The target is a VapC family toxin from a type II toxin-antitoxin system of cyanobacteria (Cyanophyceae), possibly just one domain of it. The binder is an antibody Fv, numbered sequentially along each chain.

Target sequence: MNVYVVDTHALAWFIGEDSRLSLQAEKILKGGELGTTQVLVPTLVLAEITHLVQKKRINVGIETVIERIDQSNGFTIIAFDFPILKAMLELPDCWDIHDRIIAATSLYYQAVLITRDNILRSYKNLNTIWD

Starting design: VH: EVQLQESGPGLVKPSQSLSLTCTVTGYSITGRADWNWLRQLPGNKLEWMGYINYSGSTNYNPSLKRRISITRDTSKNQFFLQLNSVTTEDTATYYCARITSEGGAGMDYWGQGTSVTVSS VL: DIQMTQTTSSLSASLGDRVTISCRASQDINNYLNWYQQKPDGTVKLLIYYATSLASGVPSRFSGSGSGTDYSLTISNLDQDDIATYFCQQDLYYPFTFGGGTKLEIK

The site takes in the target's loop from Glu17 to Ser22, nearby helical residues such as Trp13, Leu23 and Glu26, and the stretches Lys55 to Asn59 and Arg116 to Asn118. Every structure and binding outcome here is computed, not measured.

What does heavy-chain Tyr51Ile do in CDR-H2?

Prediction: The design is less likely to bind, by the model. An aromatic ring and its hydroxyl give way to a branched hydrocarbon. Neither this design nor the start is placed reliably on the target, so contacts cannot explain the result.

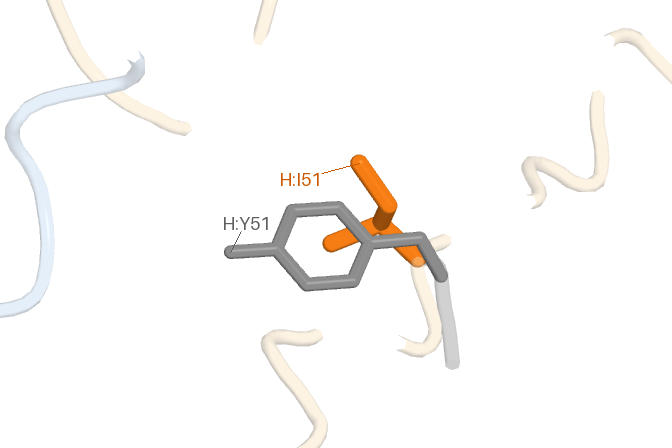
Heavy-chain Tyr51Ile, old binder overlaid on the new pose, with no target residue close enough to draw; close-ups show old side chains gray, new ones orange and target residues blue. Dashes in these pictures mark polar contacts in a single prediction; the text follows the consensus of the predictions, so the two can differ.

How does light-chain Tyr50Thr, in CDR-L2, compare with the start?

Prediction: It is inferior by the score. Threonine keeps a hydroxyl but loses the ring's reach and surface, and the binding position stays uncertain.

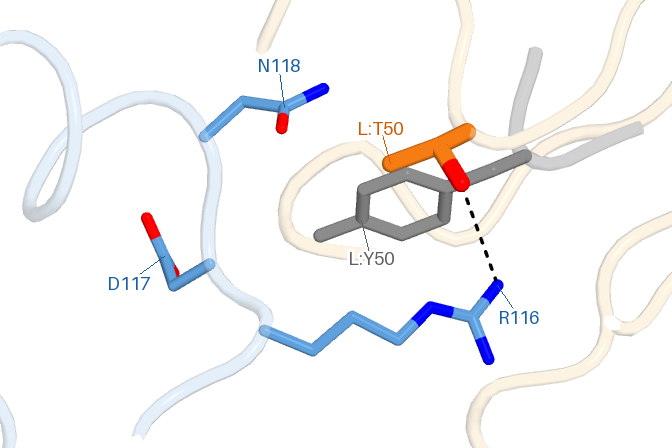
Light-chain Tyr50Thr with target Arg116, Asp117 and Asn118.

What follows from heavy-chain Tyr54Gln/Ser101Ile with light-chain Tyr93Gln?

Prediction: The model makes binding less likely. Rings in CDR-H2 and CDR-L3 become flexible amides, while CDR-H3 gains hydrophobic bulk. No dependable pose emerges, and the mutations cannot be judged separately.

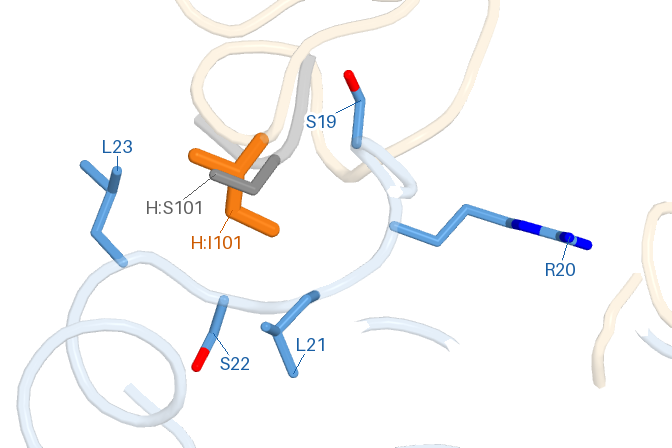
Heavy-chain Ser101Ile with target Ser19 through Leu23.

How does heavy-chain Ala33Thr fare with light-chain Asn31Leu/Asp91Lys?

Prediction: The score puts this design below the start. It enlarges a CDR-H1 residue, makes CDR-L1 greasier and reverses a CDR-L3 charge, with no trustworthy contacts to show which matters.

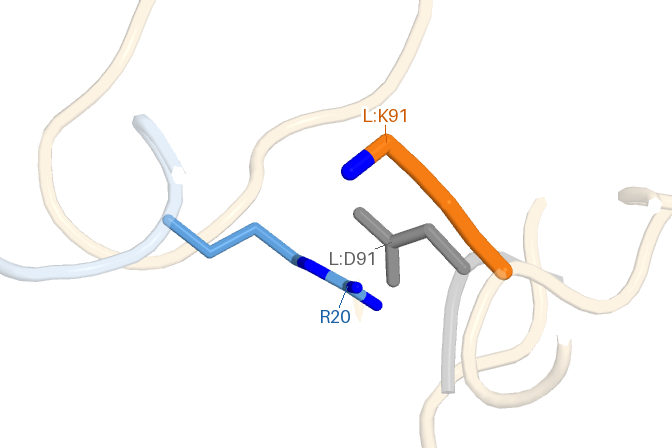
Light-chain Asp91Lys with target Arg20.

What about heavy-chain Ala33Ser alone?

Prediction: This too is inferior by the score. The CDR-H1 side chain gains only a hydroxyl, and the unresolved pose offers no reason for the drop.

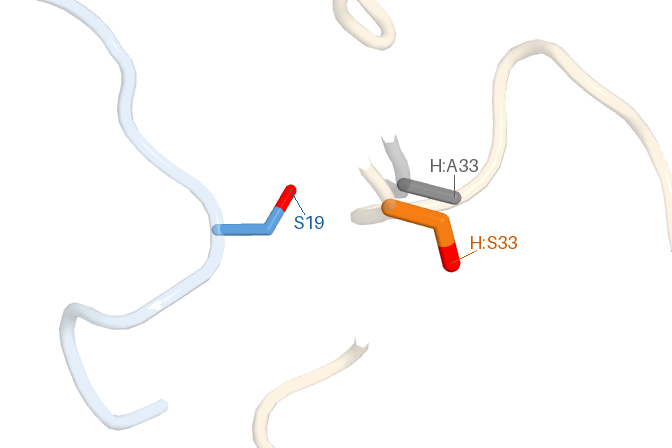
Heavy-chain Ala33Ser with target Ser19.

What happens with heavy-chain Ala105Val and light-chain Tyr32Asn/Tyr94Thr?

Prediction: Binding is less likely, by the model. CDR-L1 and CDR-L3 each lose a ring and CDR-H3 gains a branched side chain. Losing aromatic surface could hurt, but the placement is too doubtful to tell.

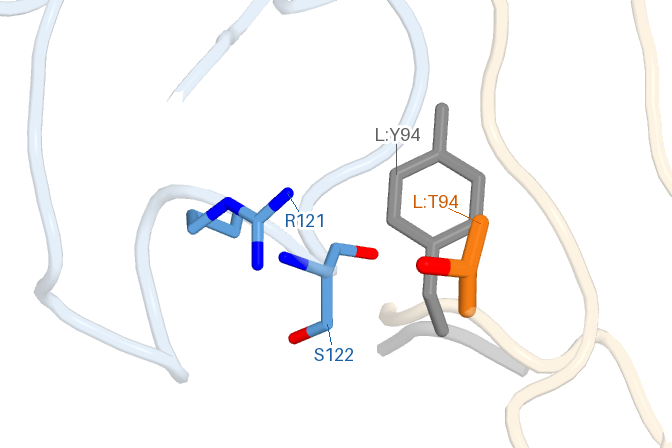
Light-chain Tyr94Thr, old binder overlaid on the new pose, with target Arg121 and Ser122.

What is the effect of heavy-chain Ala105Gln?

Prediction: The design is inferior by the score. A long polar side chain replaces a methyl group in CDR-H3, again without a settled pose. The start remains the best design so far.

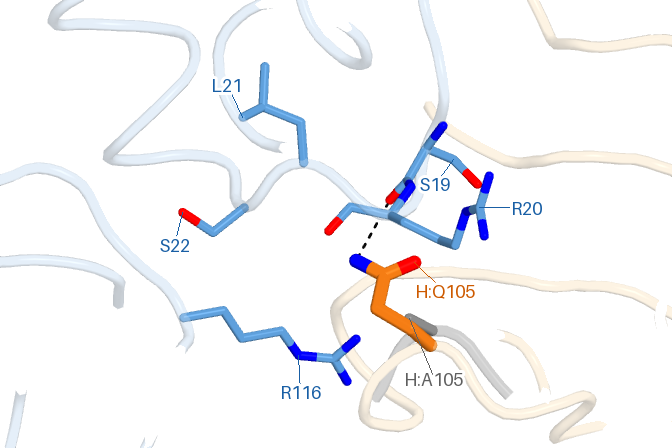
Heavy-chain Ala105Gln with target Ser19 through Ser22 and Arg116.

How does heavy-chain Asp34Ala perform with light-chain Leu92Asp/Tyr93Glu?

Prediction: It is more likely to bind, by the model. A defined pose appears, with the backbone of heavy-chain Ala34 in CDR-H1 hydrogen bonding to target Ser19. In CDR-L3, light-chain Asp92 and Glu93 both lie against target Arg57 and form salt bridges with it. Moving negative charge from CDR-H1 to CDR-L3 may suit the site, though no single mutation can take the credit. All three are carried forward.

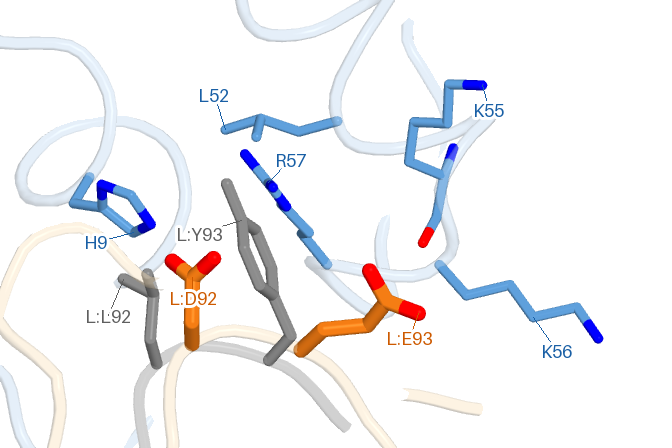
Light-chain Leu92Asp/Tyr93Glu with target His9, Leu52, Lys55, Lys56 and Arg57.

What does heavy-chain Ala34Asn do to this design?

Prediction: The result is superior by the score. Asparagine keeps alanine's backbone hydrogen bond to target Ser19, and its side chain adds bonds to Asp18 and to both the side chain and backbone of Ser19. A neutral amide can donate hydrogen bonds to an acid that the original aspartate would probably repel.

Elsewhere, heavy-chain Asn53 now bonds to the backbone of target Gly16, and heavy-chain Tyr54 meets target Glu17. Light-chain Tyr32, Tyr50 and Asp91 give up, respectively, a hydrogen bond to target His9, contact with Asp117 and a salt bridge with Arg20. Asn34 is kept.

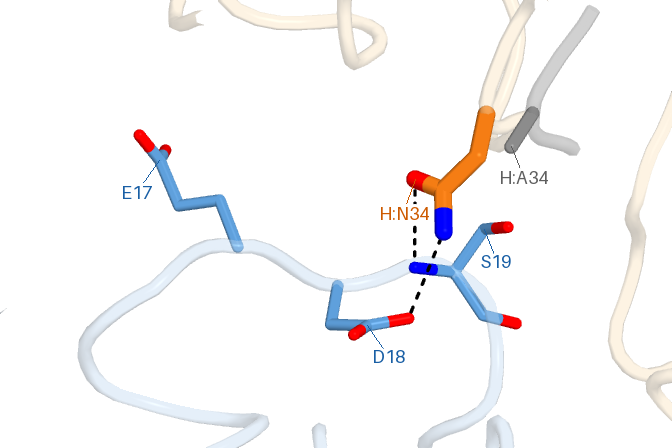
Heavy-chain Ala34Asn with target Glu17, Asp18 and Ser19.

What comes of light-chain Glu93Tyr, which restores the starting residue?

Prediction: By the model, binding becomes more likely. Glutamate lay against target Arg57 and formed a salt bridge with it; tyrosine loses the bridge but rests against both Lys55 and Arg57. A broad ring may suit these long basic side chains better, especially with light-chain Asp92 supplying negative charge next door. This becomes the best design so far.

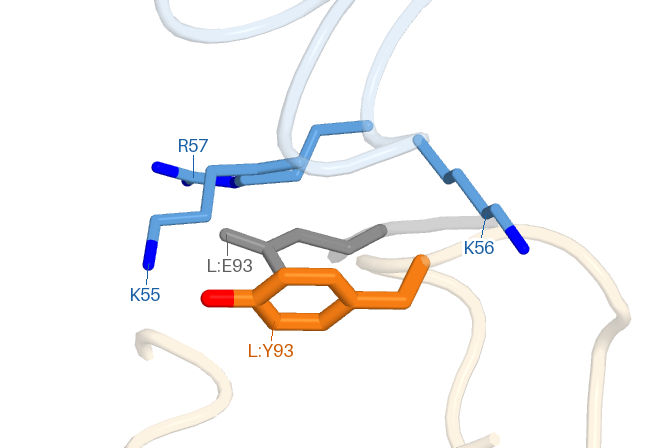
Light-chain Glu93Tyr with target Lys55, Lys56 and Arg57.

How does heavy-chain Arg32Leu fare with light-chain Asp91Leu/Tyr94Asp?

Prediction: The design is far less likely to bind, by the model. Its pose is no longer reliable. Heavy-chain Arg32, in CDR-H1, had bonded to the backbone of target Leu21, touched Leu23 and formed a salt bridge with Glu26. The backbone of light-chain Asp91 had bonded to target Arg20. Light-chain Tyr94 had hydrogen bonded to target Asp18 and Arg20, paired backbones with Lys56 and leaned on Arg57 and Ile58. Leucine cannot form a salt bridge and aspartate lacks tyrosine's reach, but the blame cannot be divided. None of the mutations is kept.

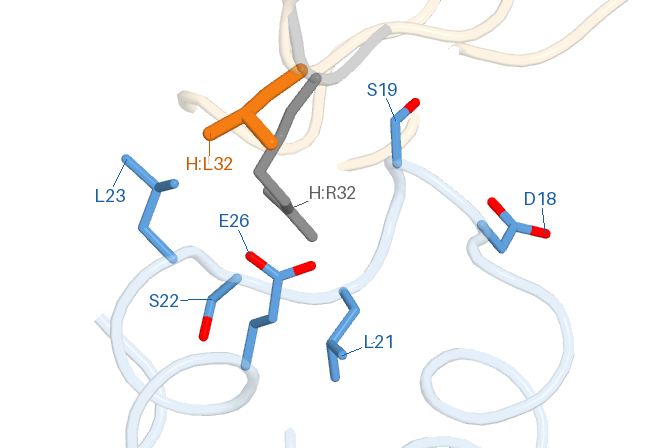
Heavy-chain Arg32Leu, overlaid on the earlier design's pose, with target Asp18, Ser19, Leu21, Ser22, Leu23 and Glu26.

What does heavy-chain Tyr54Arg change in CDR-H2?

Prediction: It gives a design superior by the score. Tyrosine touched target Glu17 and Ser19 and hydrogen bonded to Glu26. Arginine trades these for a salt bridge with Glu26, and the charge match plausibly explains the gain.

Backbone bonds to target Ser19 shift too: heavy-chain Ala33 gains one as Asn34 and Ile99 lose theirs. Heavy-chain Ile99 now touches target Arg20, and heavy-chain Ser55 loses its hydrogen bond to target Glu17. Arg54 is carried forward.

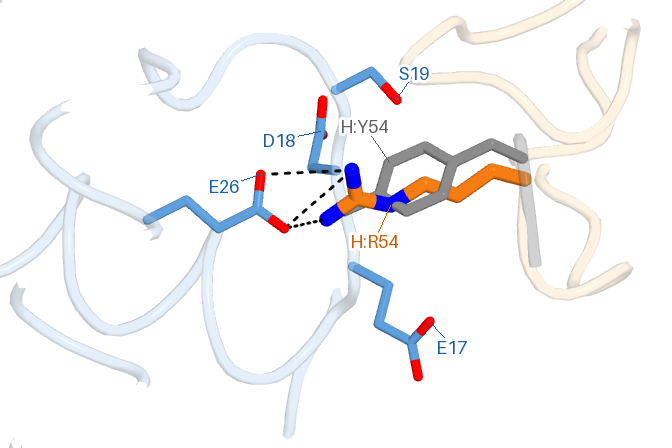
Heavy-chain Tyr54Arg with target Glu17, Asp18, Ser19 and Glu26.

What results from heavy-chain Asn53Arg/Gly104Tyr with light-chain Phe96Val?

Prediction: The score marks it as far inferior. The model can no longer place the binder with confidence. Previously, heavy-chain Asn53 bonded to the backbone of target Gly16 and Glu17, the backbone of heavy-chain Gly104 bonded to target Arg116, and light-chain Phe96 lay against target Arg20. Added bulk in CDR-H2 and CDR-H3, or the lost ring in CDR-L3, could each spoil the fit. The set is dropped.

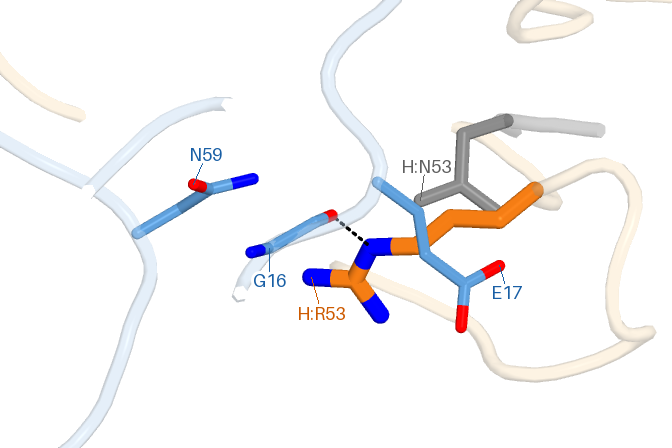
Heavy-chain Asn53Arg with target Gly16, Glu17 and Asn59.

What does heavy-chain Gly104Thr do by itself?

Prediction: The model finds binding far less likely. Glycine's backbone bond to target Arg116 disappears, and threonine makes no lasting contact with the target. Heavy-chain Ser101 gains a bond to the backbone of target Leu21, while heavy-chain Ser55 leaves target Glu17. CDR-H3 may need glycine's small size or backbone freedom here, which would also fit the tyrosine-containing design. Glycine stays.

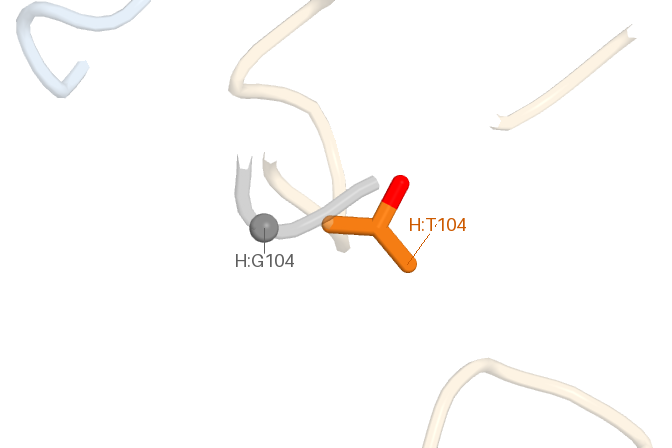
Heavy-chain Gly104Thr, with no target residue close enough to draw.

How does heavy-chain Arg32Glu fare on its own?

Prediction: It is far inferior by the score. Glutamate still touches target Leu23, but loses arginine's bond to the Leu21 backbone and puts a like charge beside Glu26, where the salt bridge was. Heavy-chain Arg54 now touches target Glu17, heavy-chain Ser55 switches from touching that residue to hydrogen bonding with it, and heavy-chain Ser101 meets target Ser22. Heavy-chain Ile99 loses target Arg20. The position appears to need a positive hydrogen-bond donor, which leucine also failed to supply. Arginine is retained.

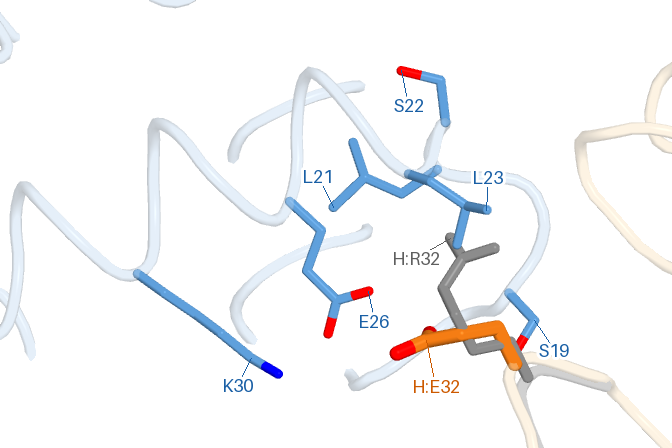
Heavy-chain Arg32Glu with target Ser19, Leu21, Ser22, Leu23, Glu26 and Lys30.

What is the effect of heavy-chain Asn59His in CDR-H2?

Prediction: The design is about as likely to bind, by the model. The binder's asparagine only grazed the target's own Asn59, whereas histidine rests against it and forms a hydrogen bond. The added contact brings no clear benefit, so the mutation is not adopted.

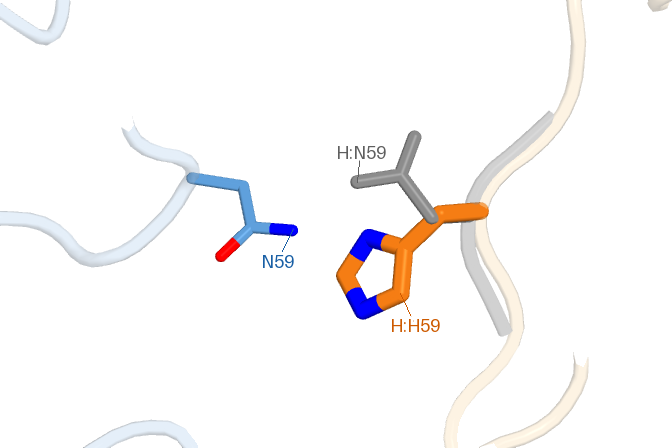
Heavy-chain Asn59His with target Asn59.

The best design overall carries heavy-chain Asp34Asn/Tyr54Arg and light-chain Leu92Asp. It has a confidently predicted interface and is far more likely to bind than the start, by the model.

Final design: VH: EVQLQESGPGLVKPSQSLSLTCTVTGYSITGRANWNWLRQLPGNKLEWMGYINRSGSTNYNPSLKRRISITRDTSKNQFFLQLNSVTTEDTATYYCARITSEGGAGMDYWGQGTSVTVSS VL: DIQMTQTTSSLSASLGDRVTISCRASQDINNYLNWYQQKPDGTVKLLIYYATSLASGVPSRFSGSGSGTDYSLTISNLDQDDIATYFCQQDDYYPFTFGGGTKLEIK

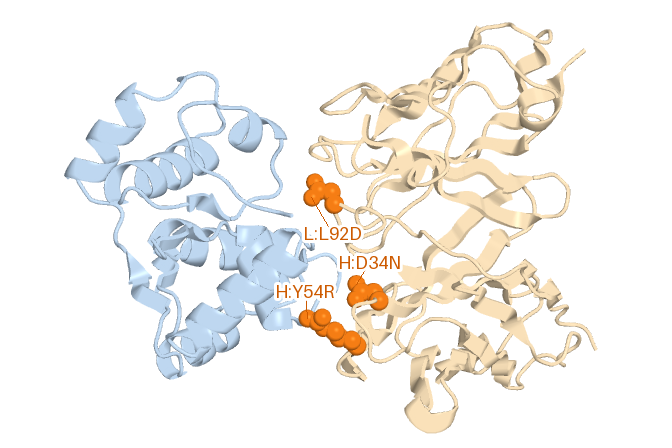
The final complex, target pale blue and binder pale orange, with side chains that differ from the start as orange spheres.

For this target, the predictions favor positive charge facing its Glu26, from heavy-chain Arg32 and Arg54. Along the target's Gly16 to Ser19, they favor neutral hydrogen-bonding side chains: heavy-chain Asn34, Tyr51 and Asn53. The target's basic Lys55 to Arg57 stretch suits an acid beside aromatic rings, supplied by light-chain Asp92, Tyr93 and Tyr94. Heavy-chain Ile99 and Ala105 and light-chain Phe96 give target Arg20 a nonpolar surface, while light-chain Tyr32 meets target Trp13 and light-chain Tyr50 meets target Arg116 and Asn118.

The predictions argue against an acid at heavy-chain 32 and against replacing heavy-chain Gly104 with something bulkier. They prefer tyrosine to a further acid at light-chain 93 and, less certainly because those mutations came in groups, favor keeping the rings at light-chain 94 and 96.